Binder design against an ABM domain-containing protein

Target, an ABM domain-containing protein from the Terrabacteria group: MSCLRVQWTVILFTMAGPFLFVATNKVRDGRLADERRRAPEWARLIQEREPRLIGFHEYVSADGSEVEFVQIHPDAASFEHHMRLLADQPYGGNLDGVTSIRIYGQPTPAILEMLERAAGPDVSVTVLSEHLGGFTRA

Starting minibinder, 68 residues: MFEFKVLEELLEELKELVKEIKETGGGEEEKKAFKSFAKKHLGMTEKESTYVFLSIKFVKVDVDIEVV

Folding the sequences together gives this model.
Amino acid sequence: MSCLRVQWTVILFTMAGPFLFVATNKVRDGRLADERRRAPEWARLIQEREPRLIGFHEYVSADGSEVEFVQIHPDAASFEHHMRLLADQPYGGNLDGVTSIRIYGQPTPAILEMLERAAGPDVSVTVLSEHLGGFTRA
Amino acid sequence: MFEFKVLEELLEELKELVKEIKETGGGEEEKKAFKSFAKKHLGMTEKESTYVFLSIKFVKVDVDIEVV
Repeated sequence: MSCLRVQWTVILFTMAGPFLFVATNKVRDGRLADERRRAPEWARLIQEREPRLIGFHEYVSADGSEVEFVQIHPDAASFEHHMRLLADQPYGGNLDGVTSIRIYGQPTPAILEMLERAAGPDVSVTVLSEHLGGFTRA
Repeated sequence: MFEFKVLEELLEELKELVKEIKETGGGEEEKKAFKSFAKKHLGMTEKESTYVFLSIKFVKVDVDIEVV
């Protein structure tokens, strides 16, 4: 009788850190000024709708061709709430697609399914799931 | 010896499936092949087989198998 151990049993005992989501999007030609105008309004909406979110920031590349969202969540459930909000809110009218997704923390099954839908031949996906240590200042 | 060879064949097939997911990036063919193997030989449900496949694809986990 064989006994098989699969990777997912280890996940239950991993010490959790914050859940970070970092995504880079291309800026659609001619739409940078619109995105600069939208960014603070979008952040304000996120702040109002996601009370557990620790930090939400949008940065632009030096040449203006890309923006990057940096999200600091207390856990994966907070990011799942964010996913549900985005399903009802088209946010990417100035943007021309995701090029990179980086996740720090252990994705849930729902988050893995989102990654599968977002992934494509031109989308880089990186997950660093094991937290070795750190703090978030109160 | 016969029992050992059967276990070895299952382990080698699993290793090849995981290797293919990593080498190709885990397309539909690799997904189907892995999930079929996992349900048939590893006792996984449909949901478990999907979760493990996606974990290999995106988290790049290695599958550890102990023979007892």

The target site includes a strand running from Q7 to I11 and a helix bearing nonpolar P109, L112 and L115 beside acidic E113 and E116. The starting binder lays its third helix across this surface. All structures and binding outcomes here are computed predictions, with no affinity measurements behind them. Changes always refer to the binder, and target residues are marked as such.

1. What does L42Q, in the binder's second helix, do? Prediction: binding is greatly reduced relative to the starting design. L42 only grazes target L4, yet with glutamine the model finds no reliable binding arrangement. So small a contact does not explain the loss, and leucine may instead support the binder's own fold.

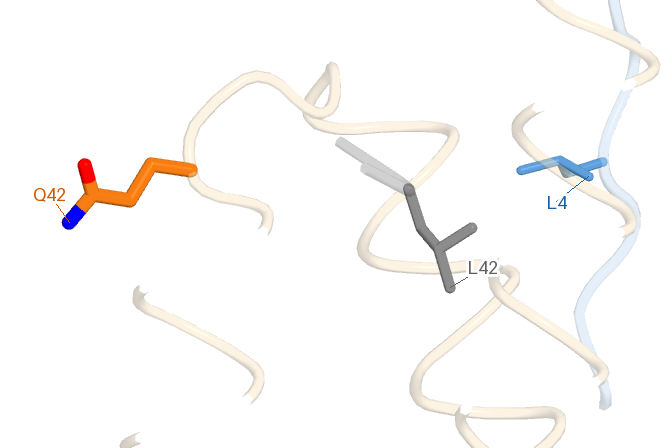
L42Q overlaid on the earlier pose near target L4, with the old side chain gray, the new one orange and target residues blue. Throughout, dashed lines are the polar contacts of just the one model drawn; the text counts only contacts that most of the models share.

2. How does Y51K/F58M/D64Y, in the third helix and second strand, fare? Prediction: this candidate binds more weakly. Y51 covers target P109 and L112, F58 lies among target L112, L115, E116, A119 and V125, and D64 brushes target V6 and Q7. The candidate cannot be placed with confidence. Removing aromatic rings from a largely nonpolar surface is a plausible cause, though no change is isolated.

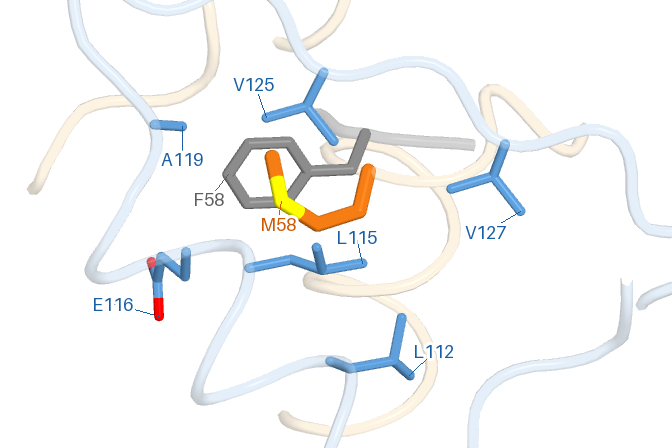
F58M with target L112, L115, E116, A119 and V125.

3. What follows from M44F/L54K/V59W, in the third helix and the loop before it? Prediction: affinity falls sharply. M44 ordinarily meets target W8, L54 meets target L112, E113 and E116, and V59 meets target P107 and V127. No dependable complex remains. Added bulk at 44 and 59, or charge at 54, could disrupt the fit.

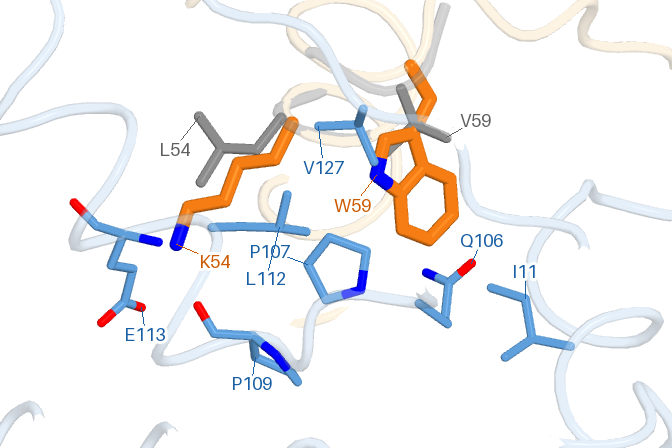
V59W and L54K on the earlier pose, near target P107, L112, E113 and V127.

4. How does L42Y/F53N/L54N, spanning the second and third helices, compare? Prediction: it comes out far behind. L42 and F53 only skim target L4 and E116, respectively, while L54 rests against the target helix. The candidate's placement is uncertain. Short, polar asparagine probably replaces hydrophobic packing poorly, but the tyrosine may also contribute.

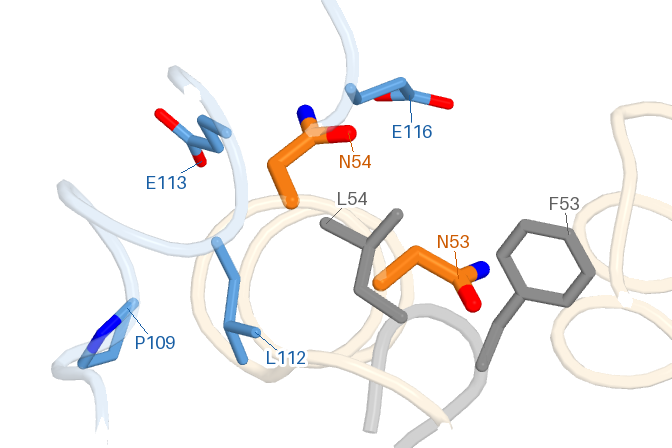
L54N and F53N on the earlier pose, near target L112, E113 and E116.

5. What about K31N/F58W/V61H, in the second helix, third helix and following loop? Prediction: binding is reduced. N31 loses the salt bridge to target E116, although binder K57 forms one instead. W58 hydrogen-bonds to target E116 but leaves target L112, and H61 gains a hydrogen bond to target Q106 where valine had no lasting contact. The new polar contacts apparently do not repay what is lost.

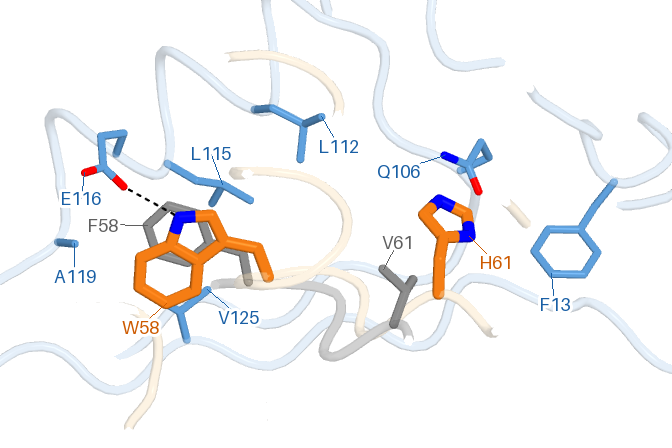
F58W and V61H with target Q106, L112, L115 and E116.

6. What is the effect of E3R, in the first strand? Prediction: binding is improved, and this candidate becomes the running best. E3 has no stable target contact, whereas R3 lies against target I11 and forms a backbone hydrogen bond with target T9. The pose shifts: binder M1 touches target I11 and pairs with its backbone, F2 reaches target V10, and F58 leaves target L112. The gain probably comes from strand pairing, which arginine would encourage indirectly, since those hydrogen bonds use main-chain atoms.

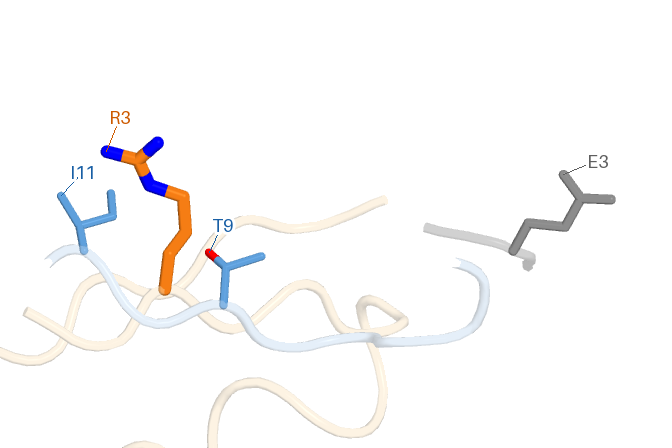
E3R with target T9 and I11, the old binder overlaid on the new pose.

7. With E3R carried forward, what does E8K/M44L/V59L do in the first helix, a loop and the third helix? Prediction: affinity falls steeply. Position 8 stays off the interface. L59 keeps valine's contacts and, along with F58, reaches target L112, but L44 and V52 no longer engage target W8. Uncovering that tryptophan may outweigh the added packing.

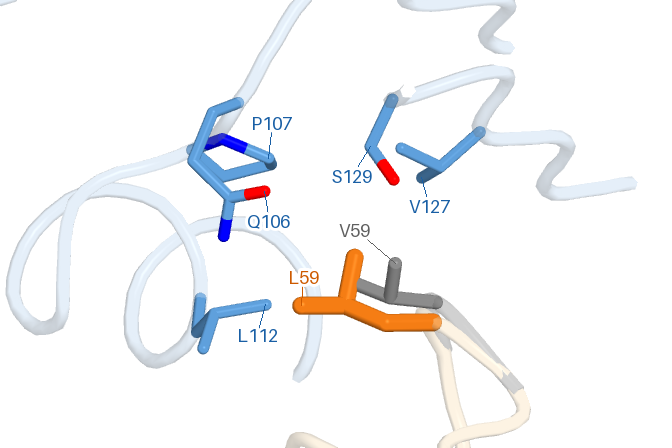
V59L with target P107, L112 and V127.

8. How does V52F, in the third helix, fare? Prediction: it binds more weakly than the running best. V52 nestles against target W8, while F52 makes no lasting target contact. The larger ring probably cannot fit the space that valine fills.

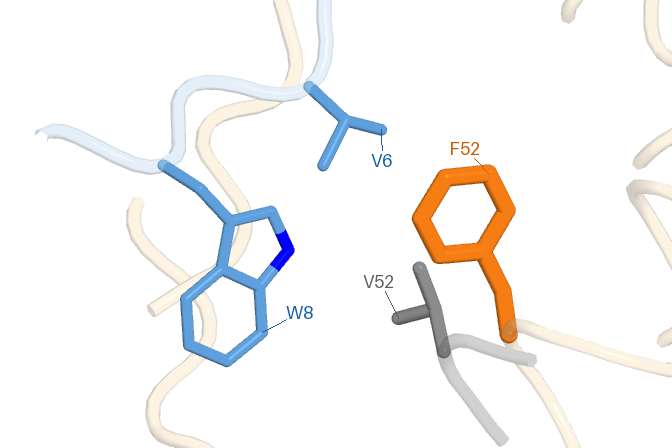
V52F with target V6 and W8.

9. What does F2V do in the first strand? Prediction: binding is reduced. F2 spans target W8 and V10, but valine reaches only the latter. Binder K5 gains packing with target Q7, and L42 a backbone hydrogen bond to target W8, yet these seem not to replace the ring's broad surface.

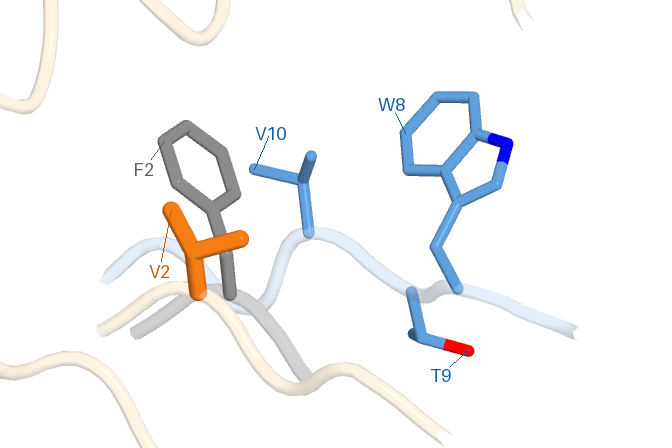
F2V with target W8, T9 and V10.

10. Where does F2I/L42K/M44S, in the first strand, second helix and next loop, stand? Prediction: far behind the running best. F2 and M44 both press against target W8, and L42 brushes it. No convincing pose survives, perhaps because smaller or polar replacements strip away the tryptophan's nonpolar surroundings.

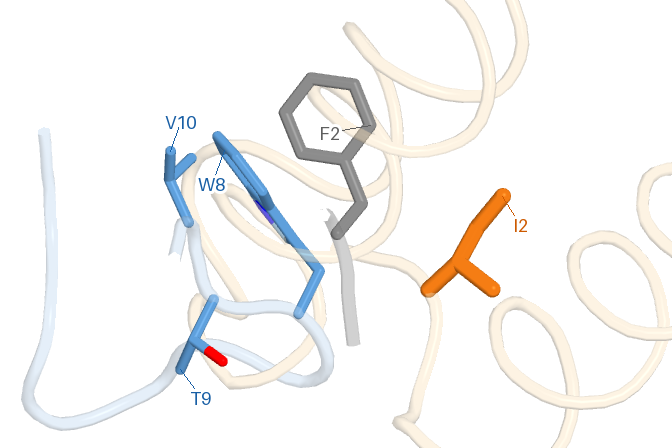
F2I on the earlier pose, near target W8, T9 and V10.

11. What does L54K do alone in the third helix? Prediction: binding is much weaker. L54 sits against target L112, E113 and E116, and with lysine the binder has no reliable placement. Although the glutamates might seem to invite a positive charge, this spot appears to need nonpolar packing against their carbon stems and the target leucine.

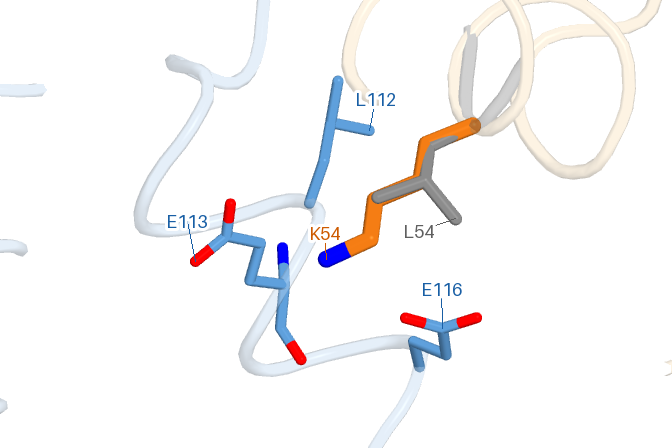
L54K on the earlier pose, near target L112, E113 and E116.

12. How does L42F/L54R/S55A, in the second and third helices, compare? Prediction: affinity falls a long way. L42 and S55 lightly touch target W8 and L112, respectively, while L54 is seated on the target helix. The new complex is uncertain. Arginine may share lysine's difficulty at 54, though its effect cannot be separated here.

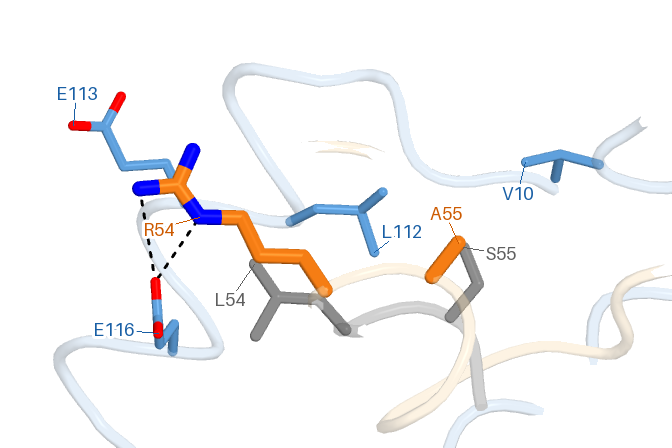
L54R and S55A with target V10, L112, E113 and E116.

13. What follows from K5H, in the first strand? Prediction: binding is essentially unchanged, and the running best stays. Lysine and histidine make the same backbone hydrogen bond with target Q7, an interaction that needs neither side chain.

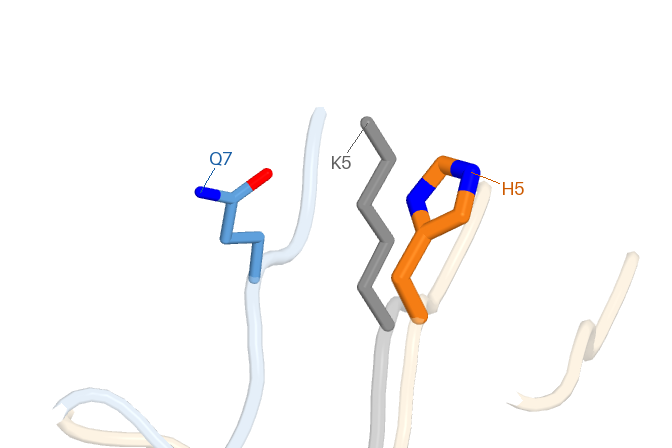
K5H with target Q7.

14. What about K31R/L42Q/E48S, in the second and third helices? Prediction: binding is strongly reduced. In the running best, K31 forms a salt bridge with target E116, while E48 leans on target W8 and L42 grazes it. The candidate has no trustworthy pose. L42Q was damaging alone and may suffice, so little can be concluded about the other changes.

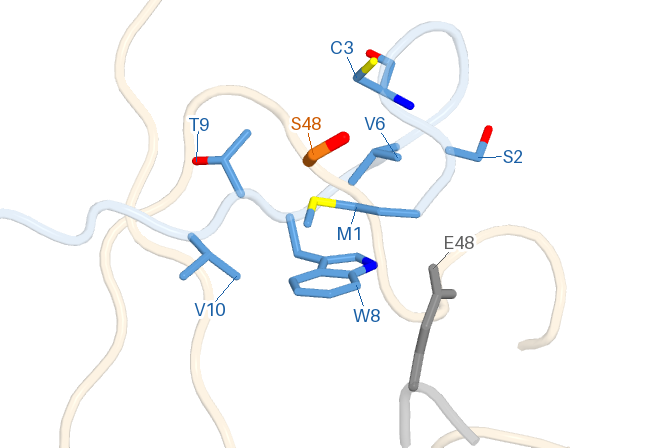
E48S on the earlier pose, near target V6, W8, T9 and V10.

15. How does L42N, in the second helix, fare? Prediction: it binds far more weakly. Leucine's faint contact with target W8 hardly explains why the model can no longer settle on a complex. As with glutamine, a polar amide may disturb packing within the binder.

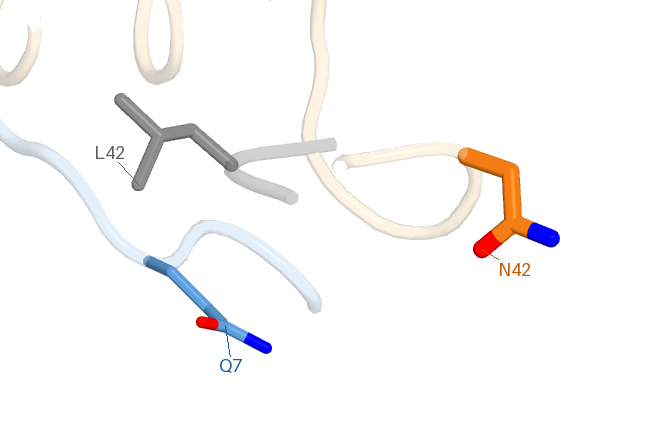
L42N on the earlier pose, near target Q7.

16. What does K5H/L10N/K47E do in the first strand and the first and third helices? Prediction: affinity rises, and all three changes join the running best. H5 keeps the backbone bond to target Q7 and now also rests against that residue, while binder H41 gains a backbone hydrogen bond to it. Positions 10 and 47 have no stable target contact before or after. Since K5H alone was neutral, one or both probably help indirectly.

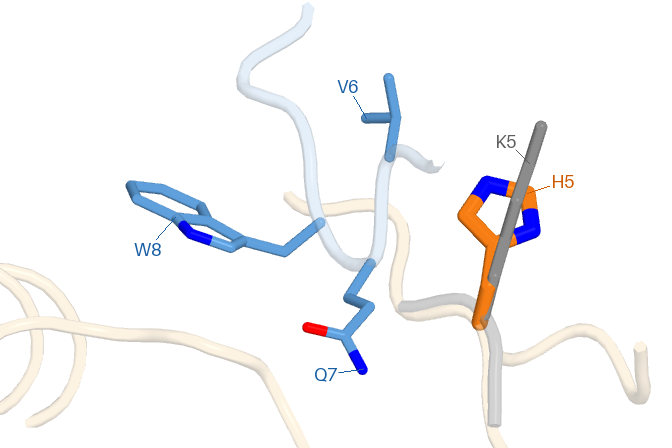
K5H with target V6, Q7 and W8.

17. What is the effect of V61L, in the loop after the third helix? Prediction: binding stays about the same, and the change is not kept. Leucine reaches target L12 where valine had no regular partner, but the added contact brings no evident benefit.

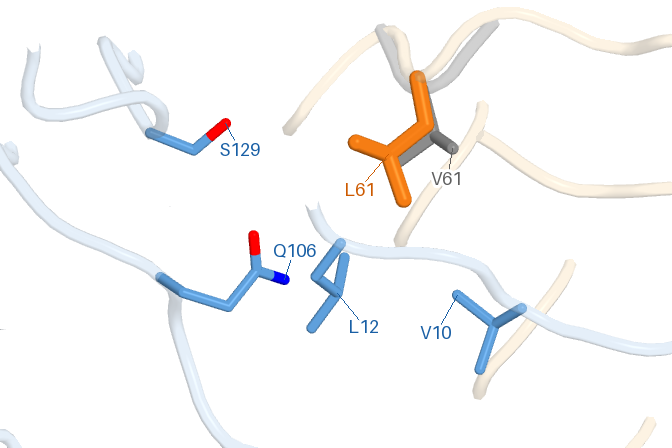
V61L with target V10, L12, Q106 and S129.

18. How does A38L/V61L/V67A, in the second helix, that loop and the second strand, compare? Prediction: it comes out ahead and becomes the running best. Positions 38 and 67 remain off the interface, and L61 only skims target V10, L12, Q106 and S129. Elsewhere, binder L7 now meets target V6, and L42 meets target V6 and Q7, while M1 loses its packing with target I11 and H41 its bond to target Q7. V61L alone was neutral, so A38L or V67A may adjust how the binder sits.

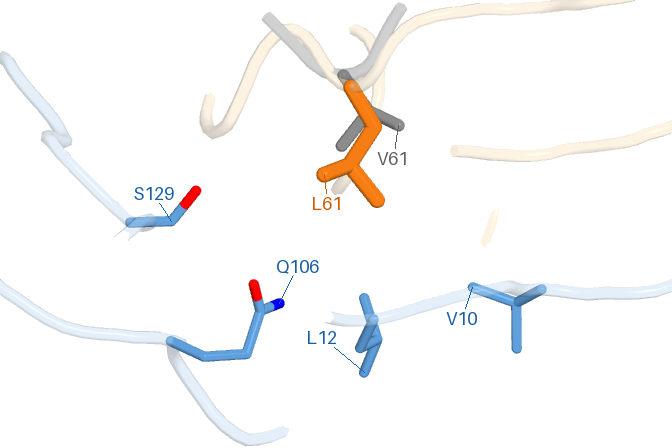
V61L beside target V10, L12, Q106 and S129.

19. What follows from F2W/L54N/S55L, in the first strand and third helix? Prediction: binding is greatly reduced. F2 covers target W8 and V10, L54 lies on the target helix, and S55 brushes target L112. No reliable arrangement emerges afterward. The loss fits the other replacements of L54, although extra bulk at 2 or 55 could also matter.

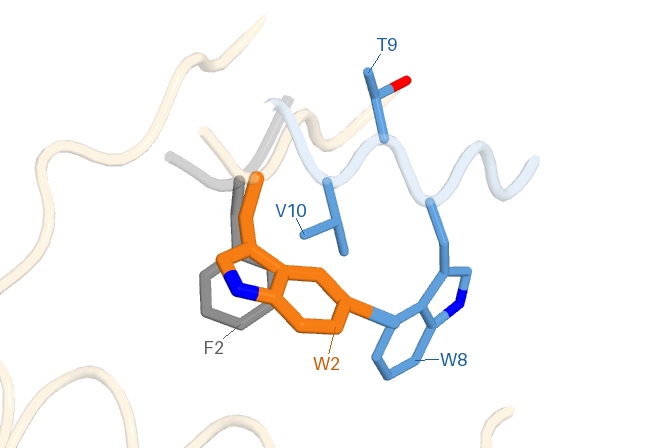
F2W on the earlier pose, near target W8, T9 and V10.

The overall best is candidate 18, which carries E3R/K5H/L10N/A38L/K47E/V61L/V67A and is predicted to bind far more tightly than the starting design.

Final sequence: MFRFHVLEENLEELKELVKEIKETGGGEEEKKAFKSFLKKHLGMTEEESTYVFLSIKFVKLDVDIEAV

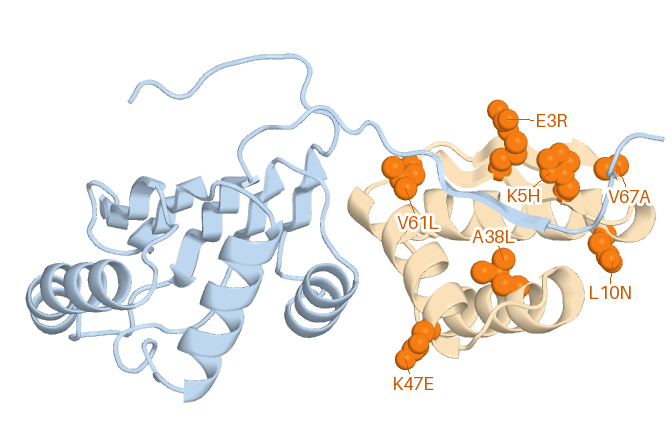
The whole final complex, with the target pale blue, the binder pale orange and side chains that differ from the start as orange spheres.

The predictions favor a binder that pairs with the target strand while covering the target helix. Binder M1, R3 and H5 make backbone bonds to target I11, T9 and Q7, respectively. Arginine is preferred to glutamate at 3, while 5 accepts lysine or histidine. Binder F2, F4, M44, E48 and V52 surround target W8, with an aromatic ring favored at 2 and compact valine at 52.

On and around the target helix, the favored design uses aromatic Y51 and F58, aliphatic L54 and V59, and a salt bridge from K31 to target E116. Of these binder positions, only 54 is tested alone. Leucine is also favored at binder position 42, even in poses where it scarcely meets the target. The predictions argue against polar side chains at 42, charged or polar ones at 54, bulk at 52, and giving up packing around target W8 for new contacts elsewhere.